The target is a YolD-like protein from Paenibacillus.

Target sequence: MDNAHLDLIEQQAHQVSLNFRNRYRRPKPNLDQSDRDRIVDVLVESLGLHCTVHLRLYHEFEDCVVIGVIDKINPYTRLFLVDGEWFNIEDVIKATIET

Starting minibinder sequence: DEEEEKRFEAYLEAFNEEVEKLELSEKKKKQVKKLGKKNMEKAKKIIKEQKKNKKHIVKTFSTAMTPLLEAIFEVAQ

In silico complex, binder last:
Amino acid sequence: MDNAHLDLIEQQAHQVSLNFRNRYRRPKPNLDQSDRDRIVDVLVESLGLHCTVHLRLYHEFEDCVVIGVIDKINPYTRLFLVDGEWFNIEDVIKATIET
Amino acid sequence: DEEEEKRFEAYLEAFNEEVEKLELSEKKKKQVKKLGKKNMEKAKKIIKEQKKNKKHIVKTFSTAMTPLLEAIFEVAQ
């Protein structure tokens, strides 16, 4: 296989990849203060009462859902801890308490 | 679920549109589309397993994208 043939295949595949990313990229939603306050309330409630929460986090291409109990909230870094993994409070776009 | 199945169908349709633009013979374009559809069925199984394992991220886009691109390389070489 010569380099020119391989380069053309790579260029065409790269272009398909770019077209897909551009087509399916999702913008981060703009949450108003009321939405943000509700999310923080759910996180704090889980921290205090050890109730399970369902969180939807922003990701430009994938569905990101975190389900569990908030074990810690770091107010300086704006991160929260679930099952040994830290997440950014600003990435949470929806939060509900599991009953 | 039904919503996810519609997403896969949209990905495959969009992929087939991009394949028509490639500098390949019509025979190879048909081969890429056929292999892409086969690879998408494999991707669906992987995503179902991710959901079963209750991962924080279900990588639907990435898991679908990679085997579609691989179909181009496999046929075009």

All structures and effects on binding described here are computed predictions, not measurements.

## Step 1: position 23

Q: What happens when Glu23, in the loop after the binder's first helix, changes to Thr?

A: The mutation is predicted to be advantageous, and this design becomes the incumbent, the best so far. Glu23 lay against target Gln12 and hydrogen-bonded to it through the backbone. Thr keeps that bond, adds bonds to target His5 and Gln12, and packs against Leu8. A short side chain offering both a hydroxyl and a methyl seems to suit this partly polar, partly greasy helix face.

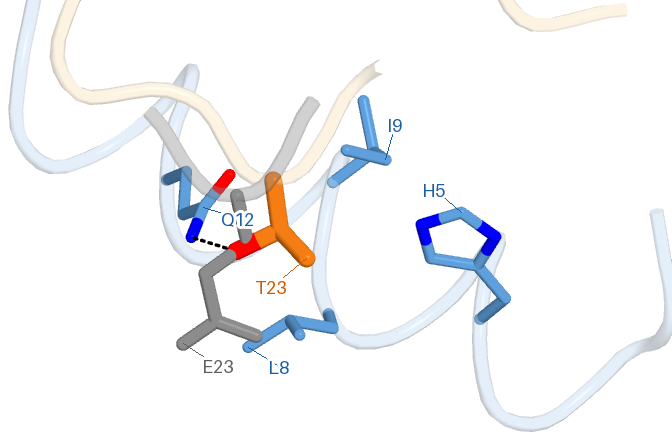
Glu23 to Thr beside target His5, Leu8, Ile9 and Gln12, with the old side chain gray, the new one orange and target residues blue. Dashes in these pictures mark polar contacts in a single prediction; the text counts only contacts that most of the models share.

## Step 2: positions 11, 18 and 23

Q: How does the binder fare with Tyr11 to Ile and Glu18 to Phe in helix 1, plus Thr23 to Ser?

A: The set is predicted to be severely damaging. Ile11 still meets target Tyr24, but Phe18 cannot make the hydrogen bond Glu made to target Asn19. Ser23 retains the loop's hydrogen bonds yet, lacking a methyl, loses target Leu8. Either loss could contribute.

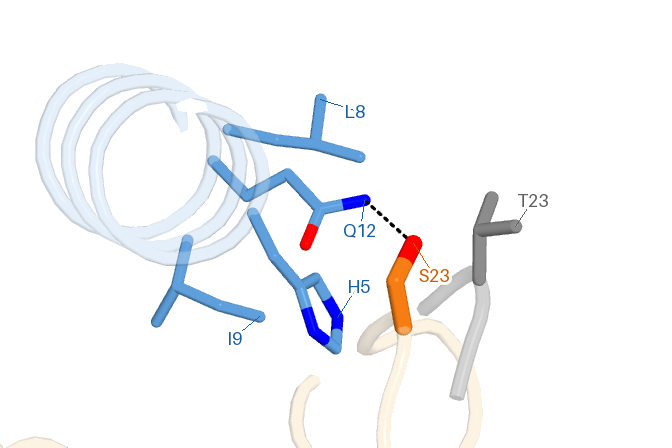
Thr23 to Ser, with target His5, Leu8, Ile9 and Gln12.

## Step 3: positions 10, 14 and 56

Q: What of Ala10 to Ile and Ala14 to Trp in helix 1, with His56 to Val just before the binder's strand?

A: Together they are predicted to be damaging. Ile10 finds no lasting partner, while Trp14 extends beyond target Phe20 to Arg23 and Tyr24. Val56 gives up the histidine's hydrogen bond to target Glu85 and its packing against Phe87, and the backbone pairing slips from target Val65 to Val66. The disturbed strand may outweigh the added aromatic contact.

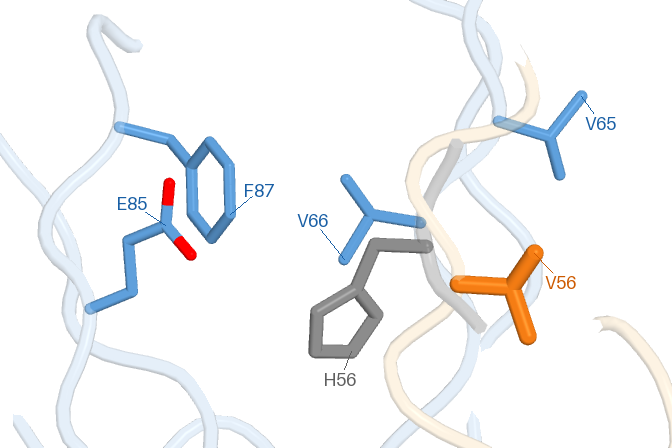
His56 to Val, with target Val65, Val66, Glu85 and Phe87.

## Step 4: positions 11, 22 and 61

Q: Suppose we combine Tyr11 to Ser, Leu22 to Ala in the loop, and Phe61 to Met in helix 3?

A: The prediction is heavily damaging, and the binder shifts on the target. Tyr11 rested on target Tyr24, Leu22 on Gln12, and the binder's Phe61 among target Phe20, Arg21, Tyr24 and Phe61. All the replacements only graze the surface, so the design probably loses several supports at once.

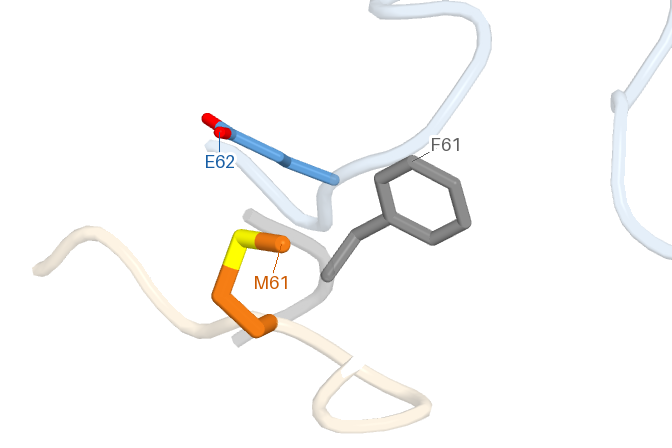
Phe61 to Met near target Glu62, with the old binder overlaid on the new pose.

## Step 5: positions 17, 57 and 61

Q: And Glu17 to Phe in helix 1, Ile57 to Val in the strand, and Phe61 to Tyr?

A: These are predicted to be tolerated, with no clear change, so the incumbent stays. Glu17 only brushed target Arg23, and Phe17 has no stable contact. Val57 loosens against target Glu62 and Cys64. Tyr61 loses target Phe20 but stays against Tyr24 and Phe61 and hydrogen-bonds to the Arg21 backbone, suggesting that another aromatic ring can serve here.

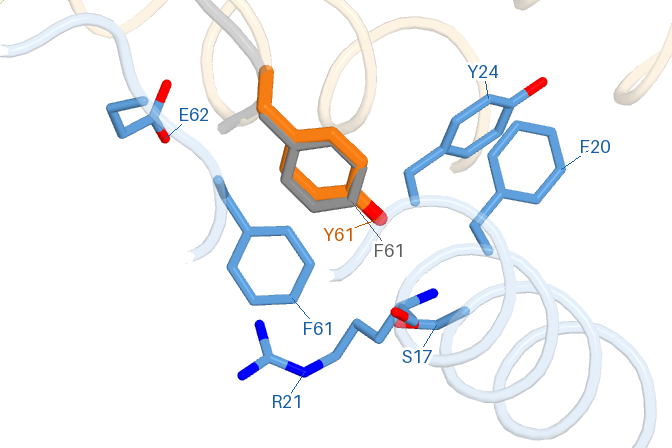
Phe61 to Tyr, with target Ser17, Phe20, Arg21, Tyr24, Phe61 and Glu62.

## Step 6: positions 7, 11 and 65

Q: What follows from Arg7 to Leu and Tyr11 to Trp in helix 1, with Met65 to Phe in helix 3?

A: This combination is predicted to be damaging. The new rings broaden their contacts, Trp11 adding target Phe20 and Phe65 adding target Ser17. Leu7, however, abandons the salt bridge to target Asp63. The missing charge pair is a plausible cause, as is crowding around Phe20.

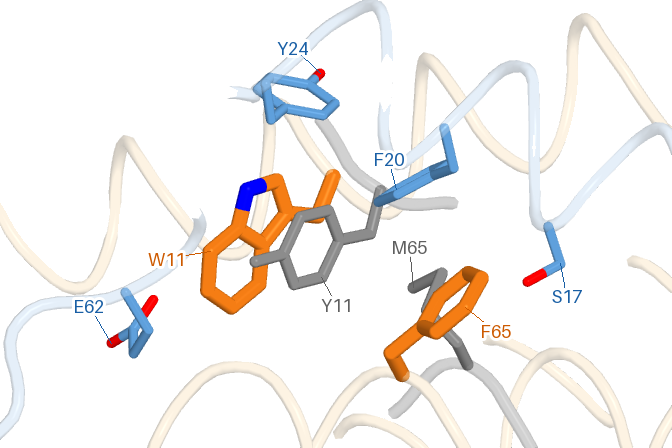
Tyr11 to Trp and Met65 to Phe, with target Ser17, Phe20, Tyr24 and Glu62.

## Step 7: position 61

Q: What does Phe61 to Ile do by itself?

A: It is predicted to be damaging. Ile keeps target Tyr24 and leans toward Glu62 and Asp63, but loses target Phe20, Arg21 and Phe61. Nearby, the binder's His56 loses its backbone pairing with target Val65. Being hydrophobic is apparently not enough: a short, branched side chain cannot span this aromatic pocket as a flat ring does.

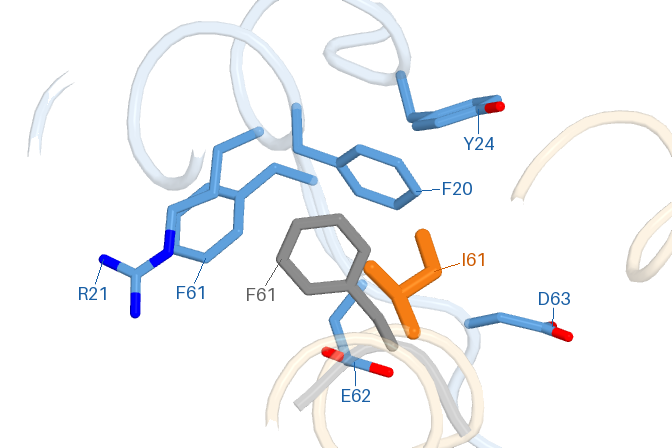
Phe61 to Ile, with target Phe20, Arg21, Tyr24, Phe61, Glu62 and Asp63.

## Step 8: positions 18, 61 and 73

Q: Where do we land with Glu18 to Pro, Phe61 to Ala, and Phe73 to Lys late in helix 3?

A: The result is predicted to be very damaging. Pro18 drops the hydrogen bond to target Asn19 and may strain its own helix. Ala61 reaches only target Phe61, leaving the pocket largely vacant. Lys73 merely skims target Glu10, where Phe lay across Glu10 and Ala13. The vacancy fits step 7, but the mutations cannot be separated here.

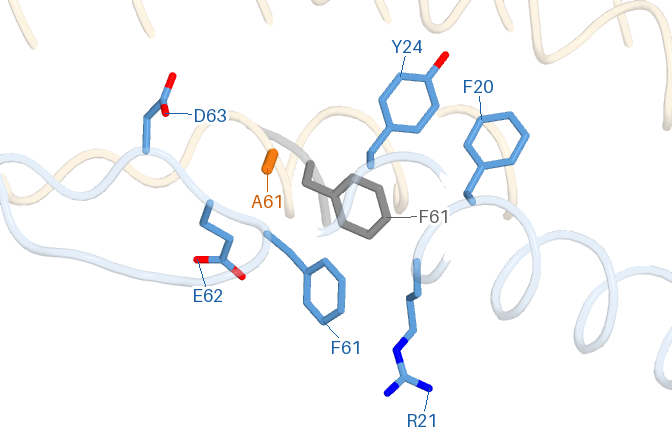
Phe61 to Ala, with target Phe20, Arg21, Tyr24, Phe61, Glu62 and Asp63.

## Step 9: positions 10, 17 and 28

Q: How about Ala10 to Lys, Glu17 to Asp, and Lys28 to Tyr in helix 2?

A: Strongly damaging is the prediction. The original residues had only faint contacts, with target Tyr24, Arg23 and Met1 respectively. Lys10 remains marginal, and the others hold nothing. Elsewhere, binder Phe15 loses target Phe20 and Thr23 loses its bond to target His5, but the contacts at the mutated sites do not explain so large a drop.

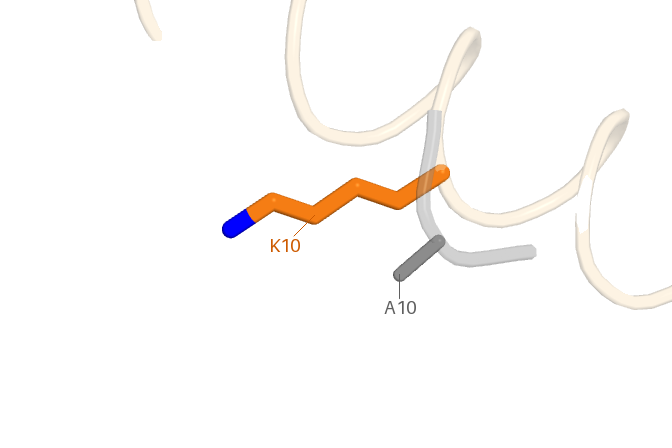
Ala10 to Lys, with no target residue near enough to draw.

## Step 10: positions 23, 52 and 60

Q: What comes of Thr23 to Asn, Lys52 to Glu in helix 2, and Thr60 to Pro at the start of helix 3?

A: The trio is predicted to be damaging. Asn23 retains only the backbone bond to target Gln12. Position 52 has no firm target contact either way. Pro60, with neither a hydroxyl nor a backbone NH, forfeits the threonine's hydrogen bonds to target Glu62 and Asp63. Separate parts of the interface thus lose polar links.

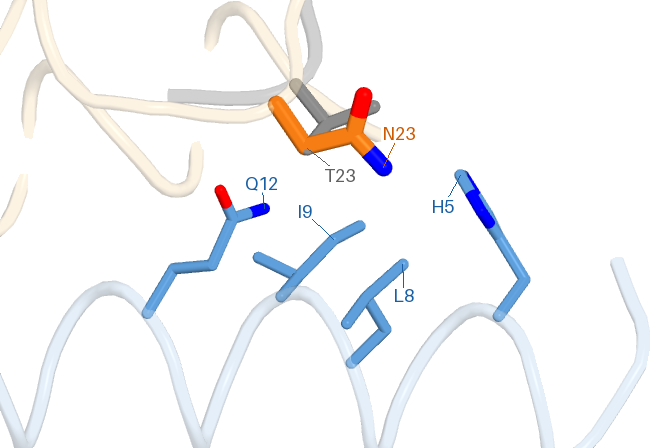
Thr23 to Asn, with target His5, Leu8, Ile9 and Gln12.

## Step 11: positions 7, 61 and 65

Q: Consider Arg7 to Asn, Phe61 to Ala and Met65 to Thr: what is the effect?

A: They are predicted to be severely damaging. Asn7 cannot form the salt bridge to target Asp63. Ala61 holds only target Glu62, leaving the aromatic pocket, although Thr65 still touches target Phe20. The design repeats kinds of loss seen in steps 6 and 7, and they may add up.

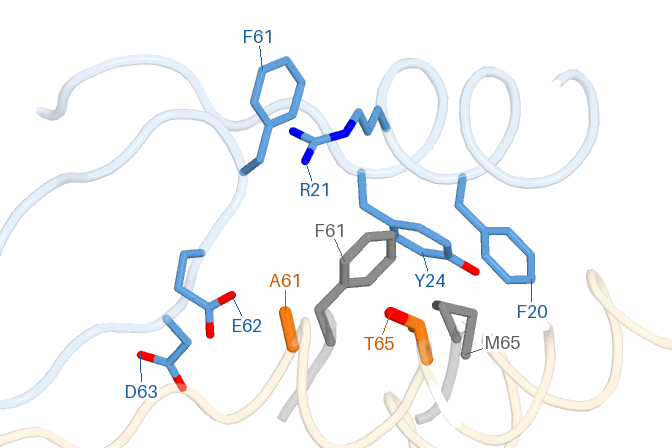
Phe61 to Ala and Met65 to Thr, with target Phe20, Arg21, Tyr24, Phe61, Glu62 and Asp63.

## Step 12: position 23

Q: What if Thr23 to Asn is the only mutation?

A: Alone, it is still predicted to be damaging. The backbone bond to target Gln12 survives, but the side-chain bond, the link to His5 and the packing against Leu8 disappear. Binder Leu24 also leaves target Ile9. This mutation could account for much of step 10, and it suggests that threonine's shape matters as well as its polarity.

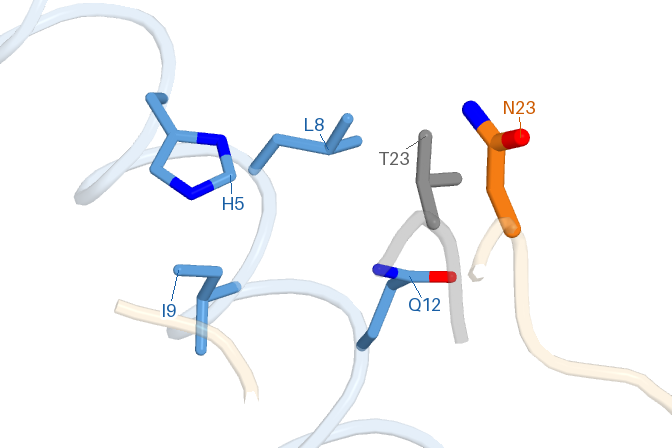
Thr23 to Asn as a single mutation, with target His5, Leu8, Ile9 and Gln12.

## Step 13: position 73

Q: Does Phe73 to Trp make a difference?

A: It is predicted to be tolerated, leaving the incumbent in place. The larger ring stays against target Glu10 but loses Ala13. Extra aromatic surface seems to find nothing more to hold here.

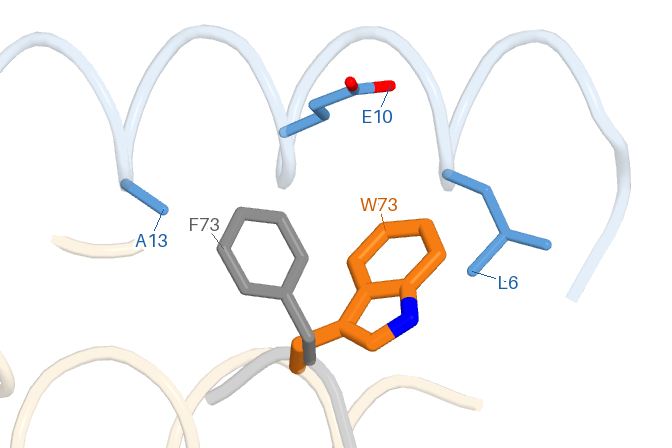
Phe73 to Trp, with target Leu6, Glu10 and Ala13.

## Step 14: position 73 again

Q: And Phe73 to Glu?

A: This too is predicted to be tolerated, and is likewise not kept. Glu loses target Glu10 and hardly reaches Ala13. If an acid does about as well as a ring, this side chain probably contributes little, making Lys73 a less likely culprit in step 8.

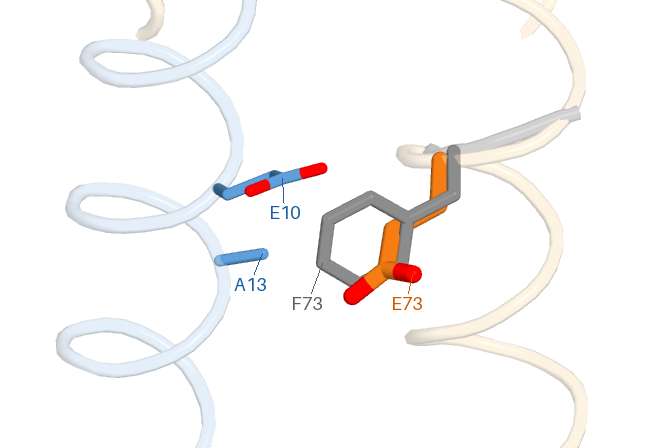
Phe73 to Glu, with target Glu10 and Ala13.

## Step 15: position 65

Q: What does Met65 to Leu bring?

A: The prediction is advantageous, and Leu65 joins Thr23 in a new incumbent. Both Met and Leu lie against target Phe20, so the contacts do not explain the gain. Leucine is less flexible and well suited to helices, and it may simply sit more snugly against the ring.

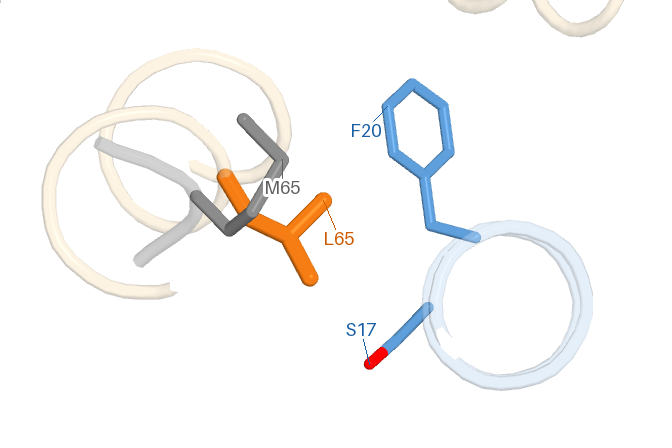
Met65 to Leu, with target Ser17 and Phe20.

## Step 16: positions 14, 57 and 76

Q: How do Ala14 to Gly, Ile57 to Asn, and Ala76 to Tyr at the end of helix 3 play out?

A: As a group they are predicted to be damaging. Gly14 lacks the methyl that rested on target Phe20 and Tyr24, and may loosen helix 1. Asn57 keeps target Cys64 and adds a bond to the Val65 backbone, while Tyr76 reaches target His5 as well as Ile9. Binder Thr23 meanwhile loses target Leu8 and its side-chain bond to Gln12, perhaps because the tyrosine crowds that region.

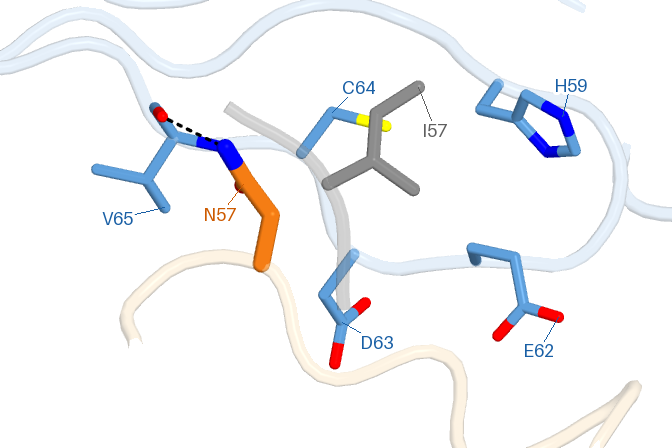
Ile57 to Asn, with target His59, Glu62, Asp63, Cys64 and Val65.

## Step 17: position 21

Q: What about Lys21 to Gly, at the end of helix 1?

A: It is predicted to be tolerated, and the incumbent stands. Either residue only grazes target Gln12, so there is apparently little to lose.

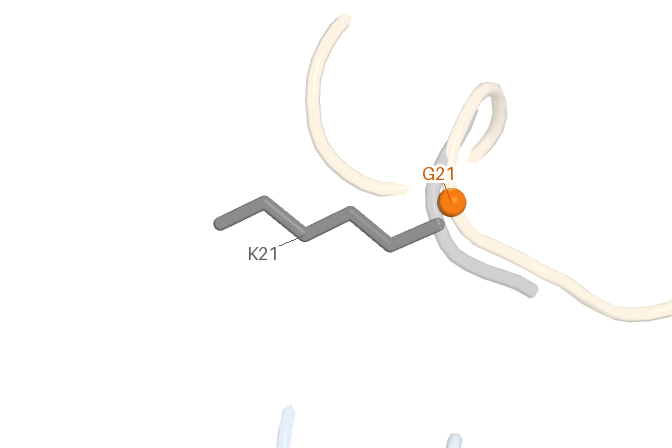
Lys21 to Gly, with no target residue near enough to draw.

## Step 18: positions 10, 56 and 73

Q: What results from Ala10 to Glu, His56 to Ser and Phe73 to Leu?

A: The set is predicted to be advantageous, and all three mutations enter the incumbent. Binder Glu10 preserves the backbone bond to target Tyr24, and Leu73 keeps target Glu10 while losing Ala13. Ser56 trades the histidine's contacts with target Val65, Glu85 and Phe87 for backbone pairing with Ile67 and contact with Asp83. Binder Ile57 moves from target Cys64 to Phe87, and Lys51 gains target Ile67. The realigned strand may fit better, though no mutation can be credited alone.

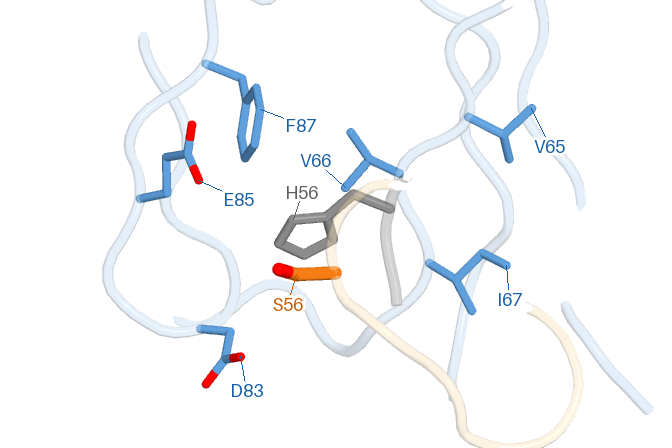
His56 to Ser, with target Val65, Val66, Ile67, Asp83, Glu85 and Phe87.

## Step 19: positions 17, 18 and 69

Q: What happens with Glu17 to Asn, Glu18 to Phe, and Leu69 to Gln in helix 3?

A: They are predicted to be highly damaging. Asn17 loses the salt bridge that Glu now makes with target Arg23. Phe18 spreads over target Gln12, Gln15 and Val16 but gives up Asn19. Gln69 leaves target Val16 and Ser17 to hydrogen-bond with the Ala13 backbone. The new contacts seem a poor exchange for the polar links and leucine packing.

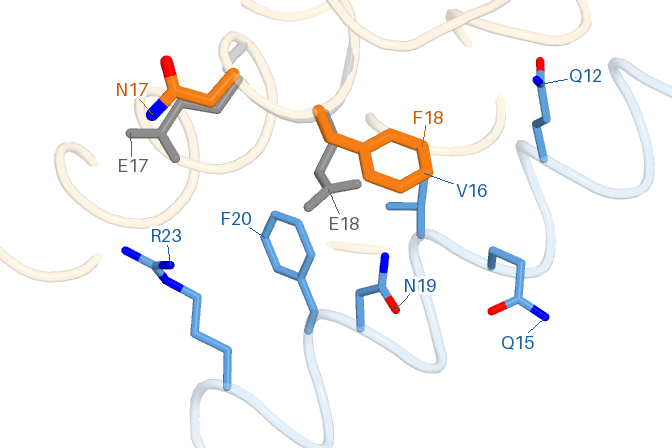
Glu18 to Phe and Glu17 to Asn, with target Gln12, Gln15, Val16, Asn19, Phe20 and Arg23.

## What the target wants

The best design is the incumbent from step 18, carrying Ala10 to Glu, Glu23 to Thr, His56 to Ser, Met65 to Leu and Phe73 to Leu. It is predicted to bind far better than the start, with a confidently modelled interface.

Final sequence: DEEEEKRFEEYLEAFNEEVEKLTLSEKKKKQVKKLGKKNMEKAKKIIKEQKKNKKSIVKTFSTALTPLLEAILEVAQ

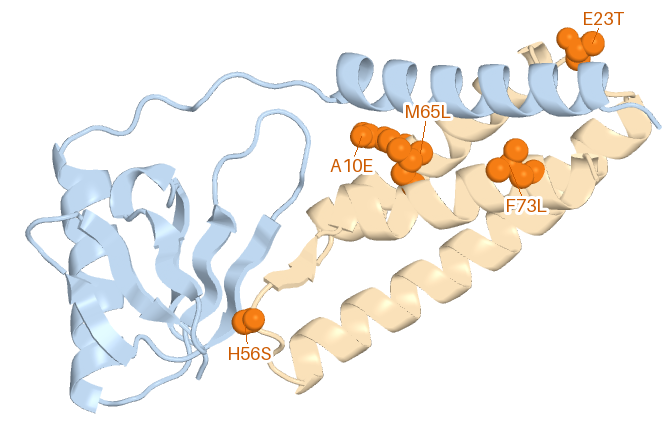
The whole final complex, with the target pale blue, the binder pale orange and side chains that differ from the start as orange spheres.

The predictions favor hydrophobic cover for the target's Val16, Phe20 and Tyr24. Binder position 61 does best with an aromatic ring, and position 65 with leucine, supported by Tyr11, Ala14, Phe15 and Leu69. At position 23 they favor threonine, which combines hydrogen bonds with packing against target Leu8.

With support only from combined mutations, they also favor keeping binder Arg7 opposite target Asp63, Glu18 beside Asn19, Thr60 beside Glu62, and the strand from Ser56 to Val58 paired with target Ile67 and Val65. Binder positions 21 and 73 appear permissive. The predictions argue against small or branched residues at 61, Asn at 23, and trading established polar links for bulk.